Reading an antibody interface on a bacterial toxin, one replacement at a time

The surface covered by this binder is a mixed one: a strand and the loop after it offer oily side chains and exposed backbone, the neighbouring helices add basic residues, and further strands supply another oily patch. It belongs to the cytotoxic translational repressor of a bacterial toxin-antitoxin stability system. The binder is an antibody Fv, with a heavy chain (HC) and a light chain (LC), whose CDR loops make most of the contact. All the structures and binding effects described here were computed; none was measured.

Target sequence: MKTLIIQPKALKQLRRIPERSVIIDKCEELKQFPLCANVKSLVNHKYPYRFPVGRYRVFFQLIGDALSVVSIEEVKKRNERTY

Starting binder: VH: QVQLVQSGAEVKKPGSSVKVSCKASGGDSDDDEFGWVRQAPGQGLEWVGSVDLDSGTTNYARKFQGRVTITADKSSNIAYMELTSLRFEDTAVYYCARLDGTLRIDSDPTLRYFMDVWGQGTTVTVSS VL: QSALTQPPSASGSPGQSVTISCTGTYNIIGGDNGISWYQQHAGKVPKLMIFEVIFRASGVPDRFSGSKSGNTASLTVSGLQAEDEADYYCSSHVRGTHTFVFGGGTKLTVL

Structure prediction before any mutation:
């Protein structure tokens, strides 16, 4: 099982999202990466992975020895630019 | 980009008090918490305490309980540290720092804090 | 006297790697507390290098890395450069009391 950590930027984004508890609960599925569903690998993006939760997109990467940590970096609305 | 600017150097006598200010600018003020760390000449870093700008909640190192008061003015983004009954060993540079944190999702999901932005320091000299 | 023990000094030649240790008890290092590392050049303010054991602060080069095993946290500086000469402090955020403990500091010399 991987460790799930939410970084300061994502925490600040989540504070402004009413559905934040739903998003956090859904992100627990990422502890089983790569055996979890609905993850997309991104090309030419700041972060290598994206995970949908309703109208939101969770951007993350793997960090640490043996890539044991899922690091949640940003949480954005589906219709926002992701540059 | 948050910047922290502290008040100027102070020279105080034993038994007196000092109040140091720390003004934050350029950042997101939501949920900001400010800490105070001191460094005596030639010595390492020592935690003094903190204040949450929004709630006013404080935490003090046990060594300083009873002598330190840390406050905040949310409207101006200024944190203050007041240390009373000054002793010669209180001579130090006093730094303010912004606390930020990560959340680990586990059975005890509390924040793990660190000091990401530091003020320039305020030298307090206690001498007779 | 600090609850976190660091070696007082460390050294390496340019291009080499140096590891600075930070040892404490389970309740300070080995458990679930946040571990961070700060760099302080002579006469300057401290700067955050590593937080939550492994994450580099913004602008910190890849050659700085952190780890933890048991009751020991480690800062590794690879590819040493002259500007890495500084004092390095580990710190634990003690979650139960919302207080911080600092190590005594390590003076890193680049030979």
């Amino acid at each position: 099982m991987k460790t799930l950590i939410i970084q300061p930027k994502a925490l600040k984004q989540l504070r402004r999202i009413p559905e934040r508890s739903v998003i956090i609960d859904k992100c627990e599925e990422l502890k089983q990466f790569p055996l979890c569903a609905n993850v997309k690998s991104l090309v030419n993006h700041k972060y290598p992975y994206r995970f949908p939760v309703g109208r939101y997109r969770v951007f993350f990467q793997l960090i640490g020895d043996a890539l044991s940590v899922v690091s949640i970096e940003e949480v954005k609305k589906r219709n926002e630019r992701t540059y | 980009q948050v910047q922290l600017v502290q008040s100027g150097a102070e020279v105080k006598k034993p038994g007196s008090s000092v109040k140091v200010s720390c003004k934050a600018s350029g950042g997101d003020s939501d949920d900001d918490e400010f800490g105070w760390v001191r460094q005596a000449p030639g010595q390492g870093l020592e935690w003094v305490g903190s204040v949450d700008l929004d709630s006013g909640t404080t935490n003090y190192a046990r060594k300083f309980q009873g002598r330190v008061t840390i406050t905040a003015d949310k409207s101006s983004n200024i944190a203050y540290m007041e240390l009373t009954s000054l002793r010669f060993e209180d001579t130090a540079v006093y730094y303010c720092a912004r606390l930020d944190g990560t959340l680990r999702i586990d059975s005890d999901p509390t924040l793990r804090y660190f000091m990401d932005v530091w003020g320039q320091g305020t030298t307090v000299t206690v001498s007779s | 006297q600090s609850a976190l023990t660091q070696p007082p000094s460390a050294s390496g030649s340019p291009g080499q790697s140096v590891t600075i240790s930070c040892t404490g008890t389970y309740n300070i290092i080995g458990g679930d507390n946040g571990i961070s590392w700060y760099q302080q050049h002579a006469g300057k303010v401290p700067k955050l290098m590593i937080f939550e054991v492994i994450f580099r602060a913004s602008g910190v080069p890849d050659r700085f890395s952190g780890s933890k095993s048991g009751n020991t946290a480690s800062l590794t500086v690879s590819g040493l450069q002259a500007e890495d000469e500084a004092d390095y402090y580990c710190s634990s955020h003690v979650r139960g009391t919302h207080t911080f403990v600092f190590g005594g500091g390590t003076k890193l010399t680049v030979l």

Residues are numbered sequentially along each chain. In the starting model, HC CDR3 did much of the work. Leu103 and Ile105 paired backbone to backbone with target Ile6 and Leu4, while their side chains met target Leu11, Glu28 and Lys31, among others. HC Asp31 formed a salt bridge with target Arg15, and LC Ile54 and Phe55 covered target Ile63. Each step below was compared with the running best, and a replacement was carried forward only if it was predicted to bind better.

Step 1. The first replacement was HC p.Phe114Tyr, in CDR3. Phe114 made only a light contact with target Pro8. With p.Phe114Tyr installed, the binder was predicted to be a far inferior binder, so phenylalanine stayed. The model no longer placed the binder dependably on the target. Tyrosine keeps the ring but adds a polar hydroxyl, which may have suited these nonpolar surroundings poorly.

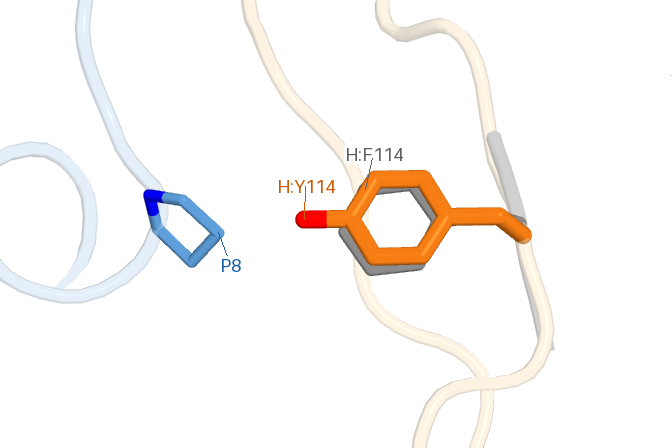
Close-up of HC p.Phe114Tyr near target Pro8, with the old side chain in gray, the new one in orange and the target residue in blue. The close-ups each come from a single predicted structure, whose polar contacts are dashed; a bond that most other predictions lack is treated as absent in the text.

Step 2. Next came HC p.Asp106His, also in CDR3, where Asp106 lightly touched target Lys31. The modelled guess was that p.Asp106His weakened binding, and the running best was unchanged. Histidine kept a light contact with Lys31, but the neighbouring Ile105 lost its backbone hydrogen bond to that lysine. Giving up a negative charge beside a positive one probably contributed.

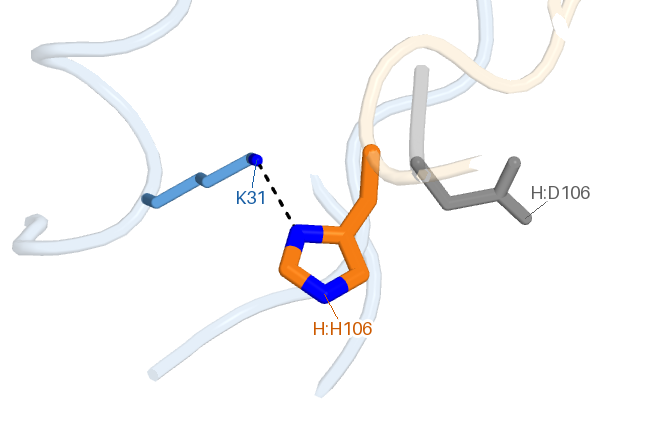
Close-up of HC p.Asp106His near target Lys31.

Step 3. HC p.Leu103Val altered the centre of CDR3. Leu103 packed against target Ile6 and Leu11, and its backbone paired with that of Ile6. As for p.Leu103Val, the binder ended up binding much worse by prediction, and leucine was kept. No reliable arrangement of the complex emerged. Valine is just as oily, so the likelier problem was its smaller, differently branched shape.

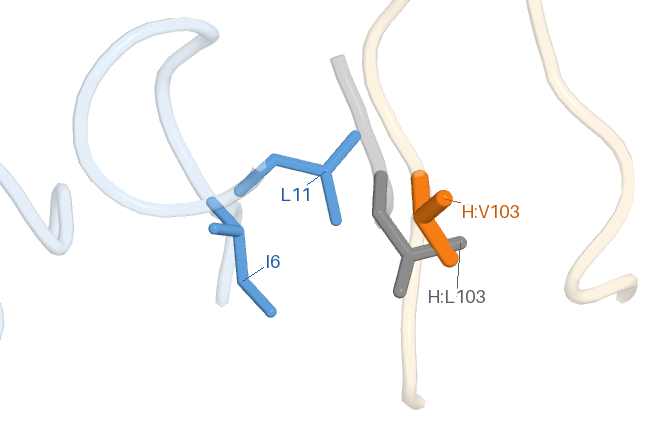
Close-up of HC p.Leu103Val near target Ile6 and Leu11.

Step 4. HC p.Asp28Phe fell in CDR1, at a residue with no steady contact with the target. Variant p.Asp28Phe was annotated as affinity-lowering by the prediction, and it was not carried forward. Phenylalanine found no steady contact either, while HC Thr102, some way off in CDR3, lost its packing on target Ile5. The contacts do not show how the two changes are linked, though losing an acidic group near a basic surface may have played a part.

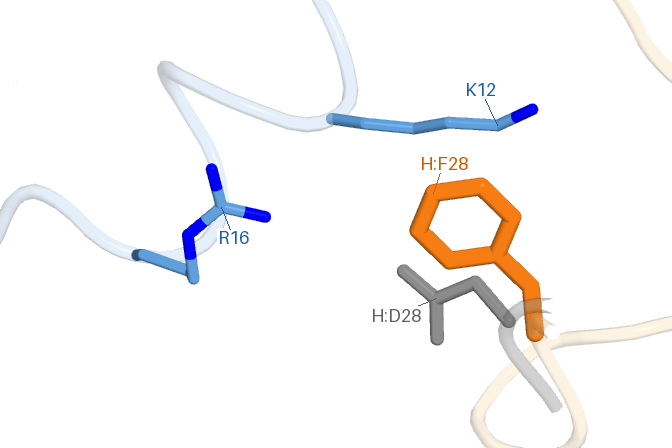
Close-up of HC p.Asp28Phe, with target Lys12 and Arg16 drawn.

Step 5. LC p.Phe51Leu changed a framework residue just outside CDR2, one that grazed target Gln7. The p.Phe51Leu variant's predicted grip on the target was much looser than before, and phenylalanine remained. The modelled pose could not be trusted. Leucine is oily too, but it lacks the broad aromatic ring, which may matter here.

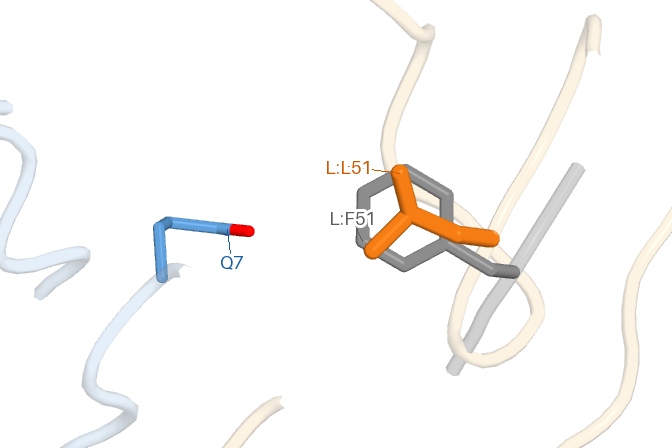
Close-up of LC p.Phe51Leu near target Gln7.

Step 6. HC p.Leu103Trp returned to the leucine that packed on target Ile6 and Leu11, this time with a much larger side chain. When p.Leu103Trp was modelled, the complex with the target was strongly destabilized, and leucine stayed again. The binder had no well-defined seat on the target. Tryptophan's bulk was probably too much for a space that had suited leucine.

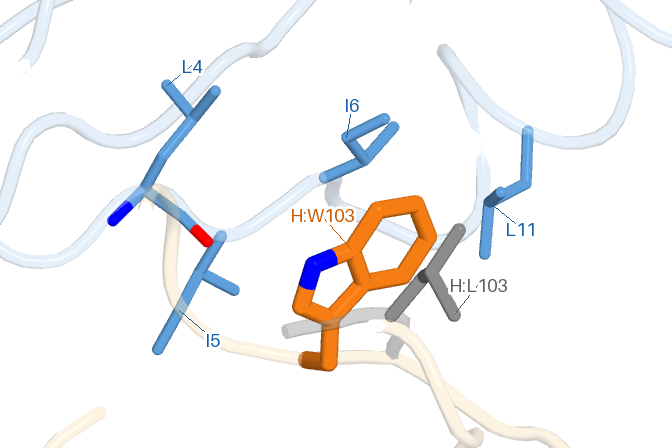
Close-up of HC p.Leu103Trp, laid onto the earlier design's pose, near target Leu4, Ile5, Ile6 and Leu11.

Step 7. HC p.Ile105Tyr replaced a heavily engaged CDR3 residue. Ile105 packed on target Leu4, Ile6, Glu28 and Lys31, and its backbone bonded to Leu4 and Lys31. With p.Ile105Tyr installed, the binder was predicted to be a much inferior binder, so isoleucine was retained. The complex lost its dependable pose. A large ring carrying a hydroxyl was likely a poor substitute for a compact, wholly oily side chain.

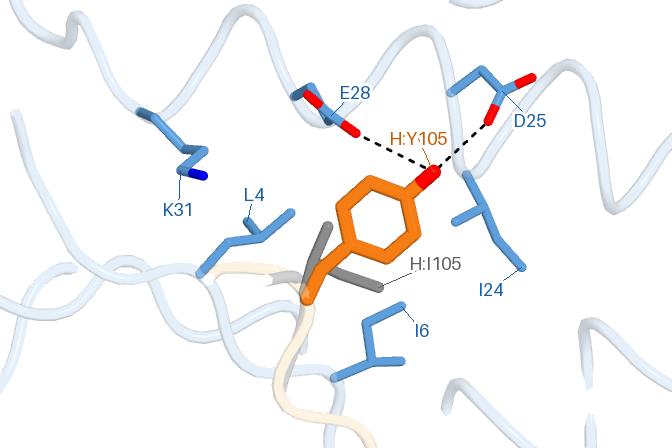
Close-up of HC p.Ile105Tyr near target Leu4, Ile6, Ile24, Asp25, Glu28 and Lys31.

Step 8. HC p.Asp100Glu kept the negative charge but lengthened the side chain. Asp100, in CDR3, had packed on target Pro8. The modelled guess was that p.Asp100Glu strengthened binding, and it became part of the running best. Glu100 now formed a salt bridge with target Lys12. The extra length probably let the acid reach the lysine, which also lies near the like-charged HC Arg98.

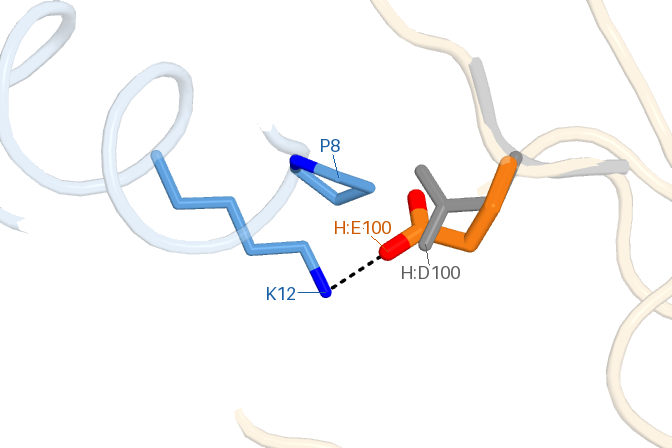
Close-up of HC p.Asp100Glu near target Pro8 and Lys12.

Step 9. HC p.Leu103Ile, made on the background carrying Glu100, tested a side chain with the same number of carbons as leucine. Leu103 still packed on target Ile6 and Leu11. As for p.Leu103Ile, the binder ended up binding far worse by prediction, and leucine was kept. Once more the model gave no trustworthy placement. Since size and oiliness were nearly the same, the position of the branch is the likely culprit.

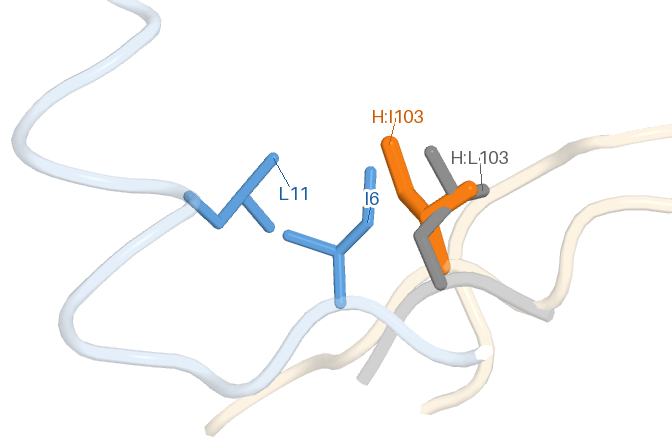
Close-up of HC p.Leu103Ile near target Ile6 and Leu11.

Step 10. HC p.Glu100Lys reversed the charge at the residue that now bridged to target Lys12. Variant p.Glu100Lys was annotated as strongly affinity-lowering by the prediction, so glutamate stayed. The binder's position became uncertain. Lysine facing lysine would replace attraction with repulsion, which is the simplest explanation.

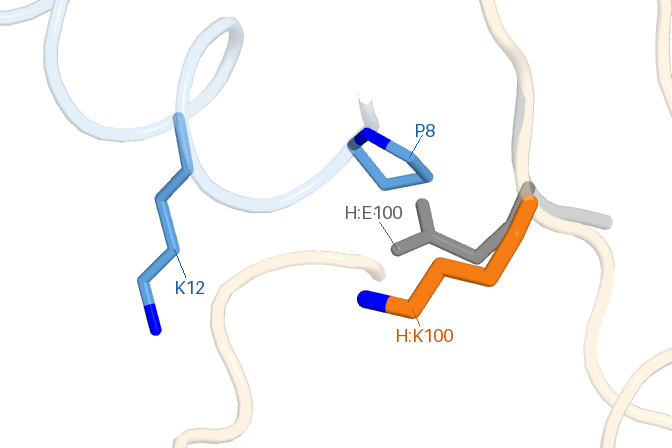
Close-up of HC p.Glu100Lys near target Pro8 and Lys12.

Step 11. LC p.Phe51Pro revisited the framework phenylalanine, which in the running best packed on target Gln7. The p.Phe51Pro variant's predicted grip on the target was looser than before, and phenylalanine was kept. Proline made no steady contact. Two contacts appeared elsewhere, HC Glu100 on target Pro8 and LC Ile54 on target Gly64, but they evidently did not compensate. Loss of the aromatic surface over Gln7 is a reasonable inference.

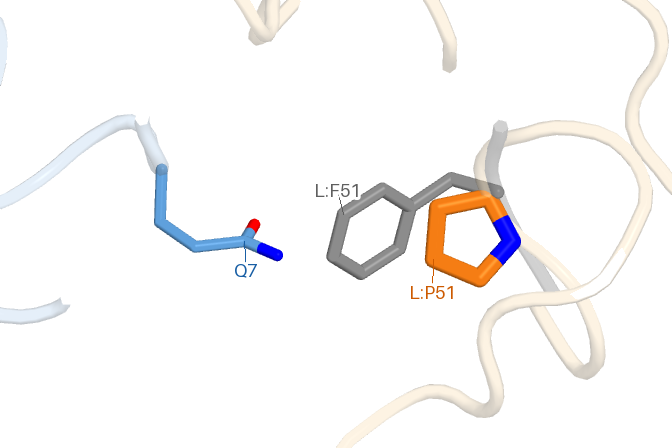
Close-up of LC p.Phe51Pro near target Gln7.

Step 12. HC p.Gly101Pro gave a side chain to a CDR3 glycine that only brushed target Pro8 and Leu11. When p.Gly101Pro was modelled, the complex with the target was stabilized, and the replacement joined Glu100 in the running best. Pro101 still touched Pro8 and Leu11 lightly and now reached Gln7. HC Phe114 gained packing on Pro8, while HC Thr102 lost its packing on Gln7. The added nonpolar surface may have helped.

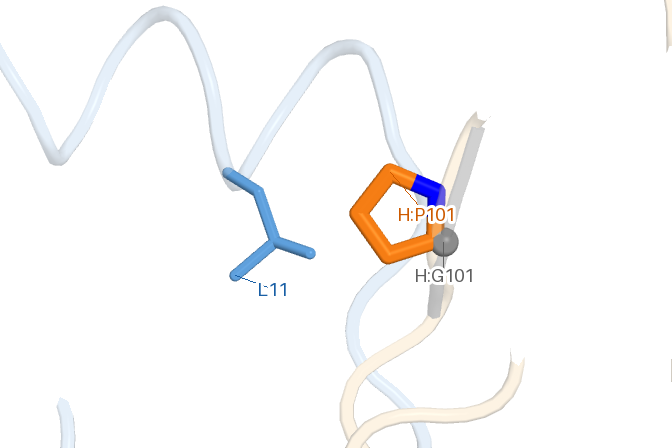
Close-up of HC p.Gly101Pro near target Leu11.

Step 13. LC p.Phe55Tyr changed the CDR2 ring that packed on target Ile5, Gln7, Ile63 and Ser71. With p.Phe55Tyr installed, the binder was predicted to be a far inferior binder, and phenylalanine stayed. The model could not settle on a pose. The ring was preserved, so the added polar hydroxyl is the natural suspect on this largely oily patch.

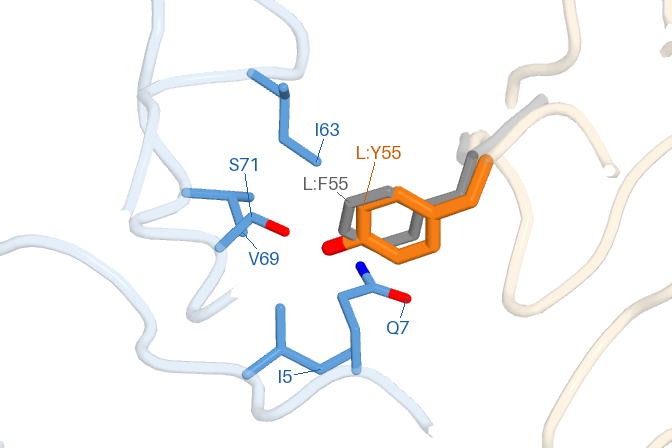
Close-up of LC p.Phe55Tyr near target Ile5, Gln7, Ile63, Val69 and Ser71.

Step 14. LC p.Gly31Lys placed a long, positively charged side chain in CDR1, where Gly31 had no steady contact with the target. The modelled guess was that p.Gly31Lys left binding unchanged, and glycine was retained. Lysine made no steady contact either, which fits a position away from the interface.

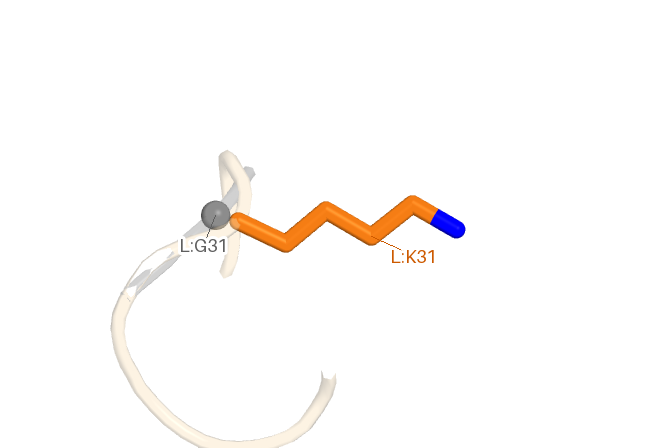
Close-up of LC p.Gly31Lys, with no target residue close enough to be drawn.

Step 15. LC p.Phe55Leu replaced the same CDR2 ring with a smaller oily side chain. As for p.Phe55Leu, the binder ended up binding worse by prediction, so phenylalanine remained. Leucine kept the packing on target Ile5 and Ile63 but lost that on Gln7 and Ser71. Nearby, LC Phe51 no longer packed on Gln7, nor LC Ile54 on Ile63. Leucine was probably too small to cover the patch that the ring had covered.

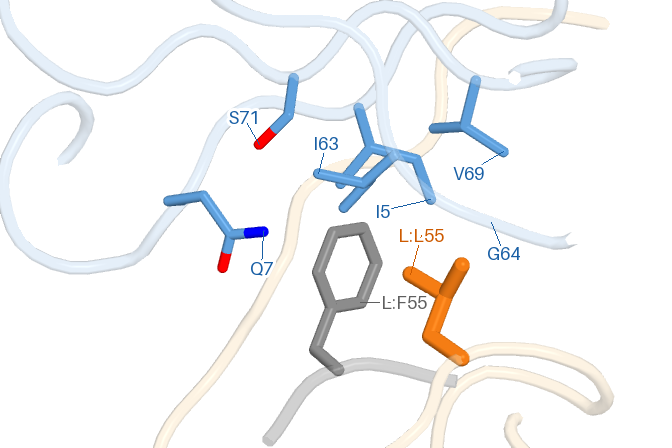
Close-up of LC p.Phe55Leu near target Ile5, Gln7, Ile63, Gly64, Val69 and Ser71.

Step 16. LC p.Asp32Glu lengthened an acidic side chain in CDR1 that had no steady contact with the target. Variant p.Asp32Glu was annotated as affinity-preserving by the prediction, and aspartate was kept. Glutamate found no steady contact either. With the charge unchanged and no partner in reach, little difference would be expected.

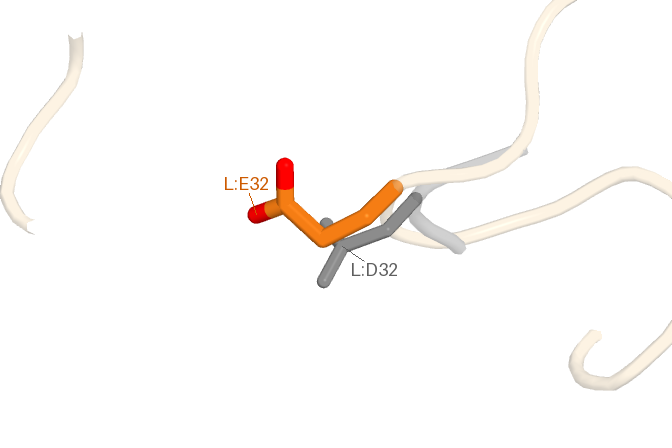
Close-up of LC p.Asp32Glu, with no target residue close enough to be drawn.

The overall best design was therefore the one from step 12, carrying HC p.Asp100Glu + p.Gly101Pro. It was predicted to bind far better than the starting binder.

Final binder: VH: QVQLVQSGAEVKKPGSSVKVSCKASGGDSDDDEFGWVRQAPGQGLEWVGSVDLDSGTTNYARKFQGRVTITADKSSNIAYMELTSLRFEDTAVYYCARLEPTLRIDSDPTLRYFMDVWGQGTTVTVSS VL: QSALTQPPSASGSPGQSVTISCTGTYNIIGGDNGISWYQQHAGKVPKLMIFEVIFRASGVPDRFSGSKSGNTASLTVSGLQAEDEADYYCSSHVRGTHTFVFGGGTKLTVL

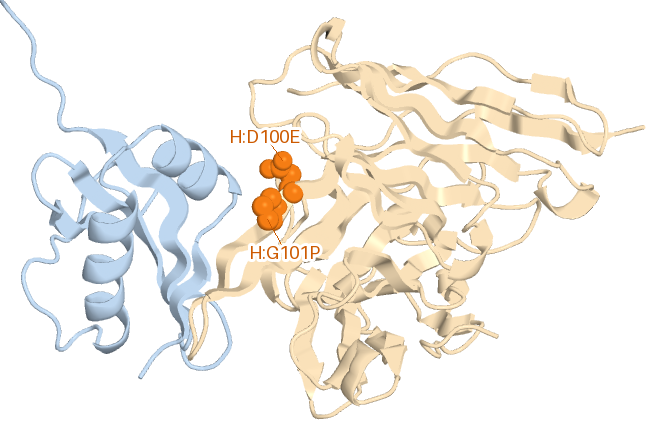
The whole final complex, with the target in pale blue, the binder in pale orange and the side chains that differ from the start shown as orange spheres.

What this target wants from a binder, as far as the predictions go, is a closely fitted HC CDR3 supported by an oily patch on the light chain. At HC 103 they favored leucine alone: valine, isoleucine and tryptophan all fared far worse against target Ile6 and Leu11, so shape seems to matter as much as oiliness. At HC 105 they favored isoleucine over tyrosine, beside a backbone that bonds to target Leu4 and Lys31.

Charge counted along the basic helices. At HC 100 a long acid suited target Lys12 better than a short one, and a positive charge there was strongly disfavored. An acid at HC 106 was preferred near target Lys31, and an acid in HC CDR1 faced target Arg15 in both the first and final models, through Asp31 and then Asp30. Proline at HC 101 was favored over glycine, though its few direct contacts leave the reason open.

Around target Pro8, Ile5 and Ile63, the predictions favored plain phenylalanine at HC 114 and LC 55. An added hydroxyl was costly at both, and a smaller side chain at LC 55 also lost ground. LC 51 likewise favored phenylalanine, although leucine and proline were tried on different backgrounds, so their losses cannot be ranked against each other. LC 31 and 32 lie outside the contact area, and the changes tried there offered no predicted gain.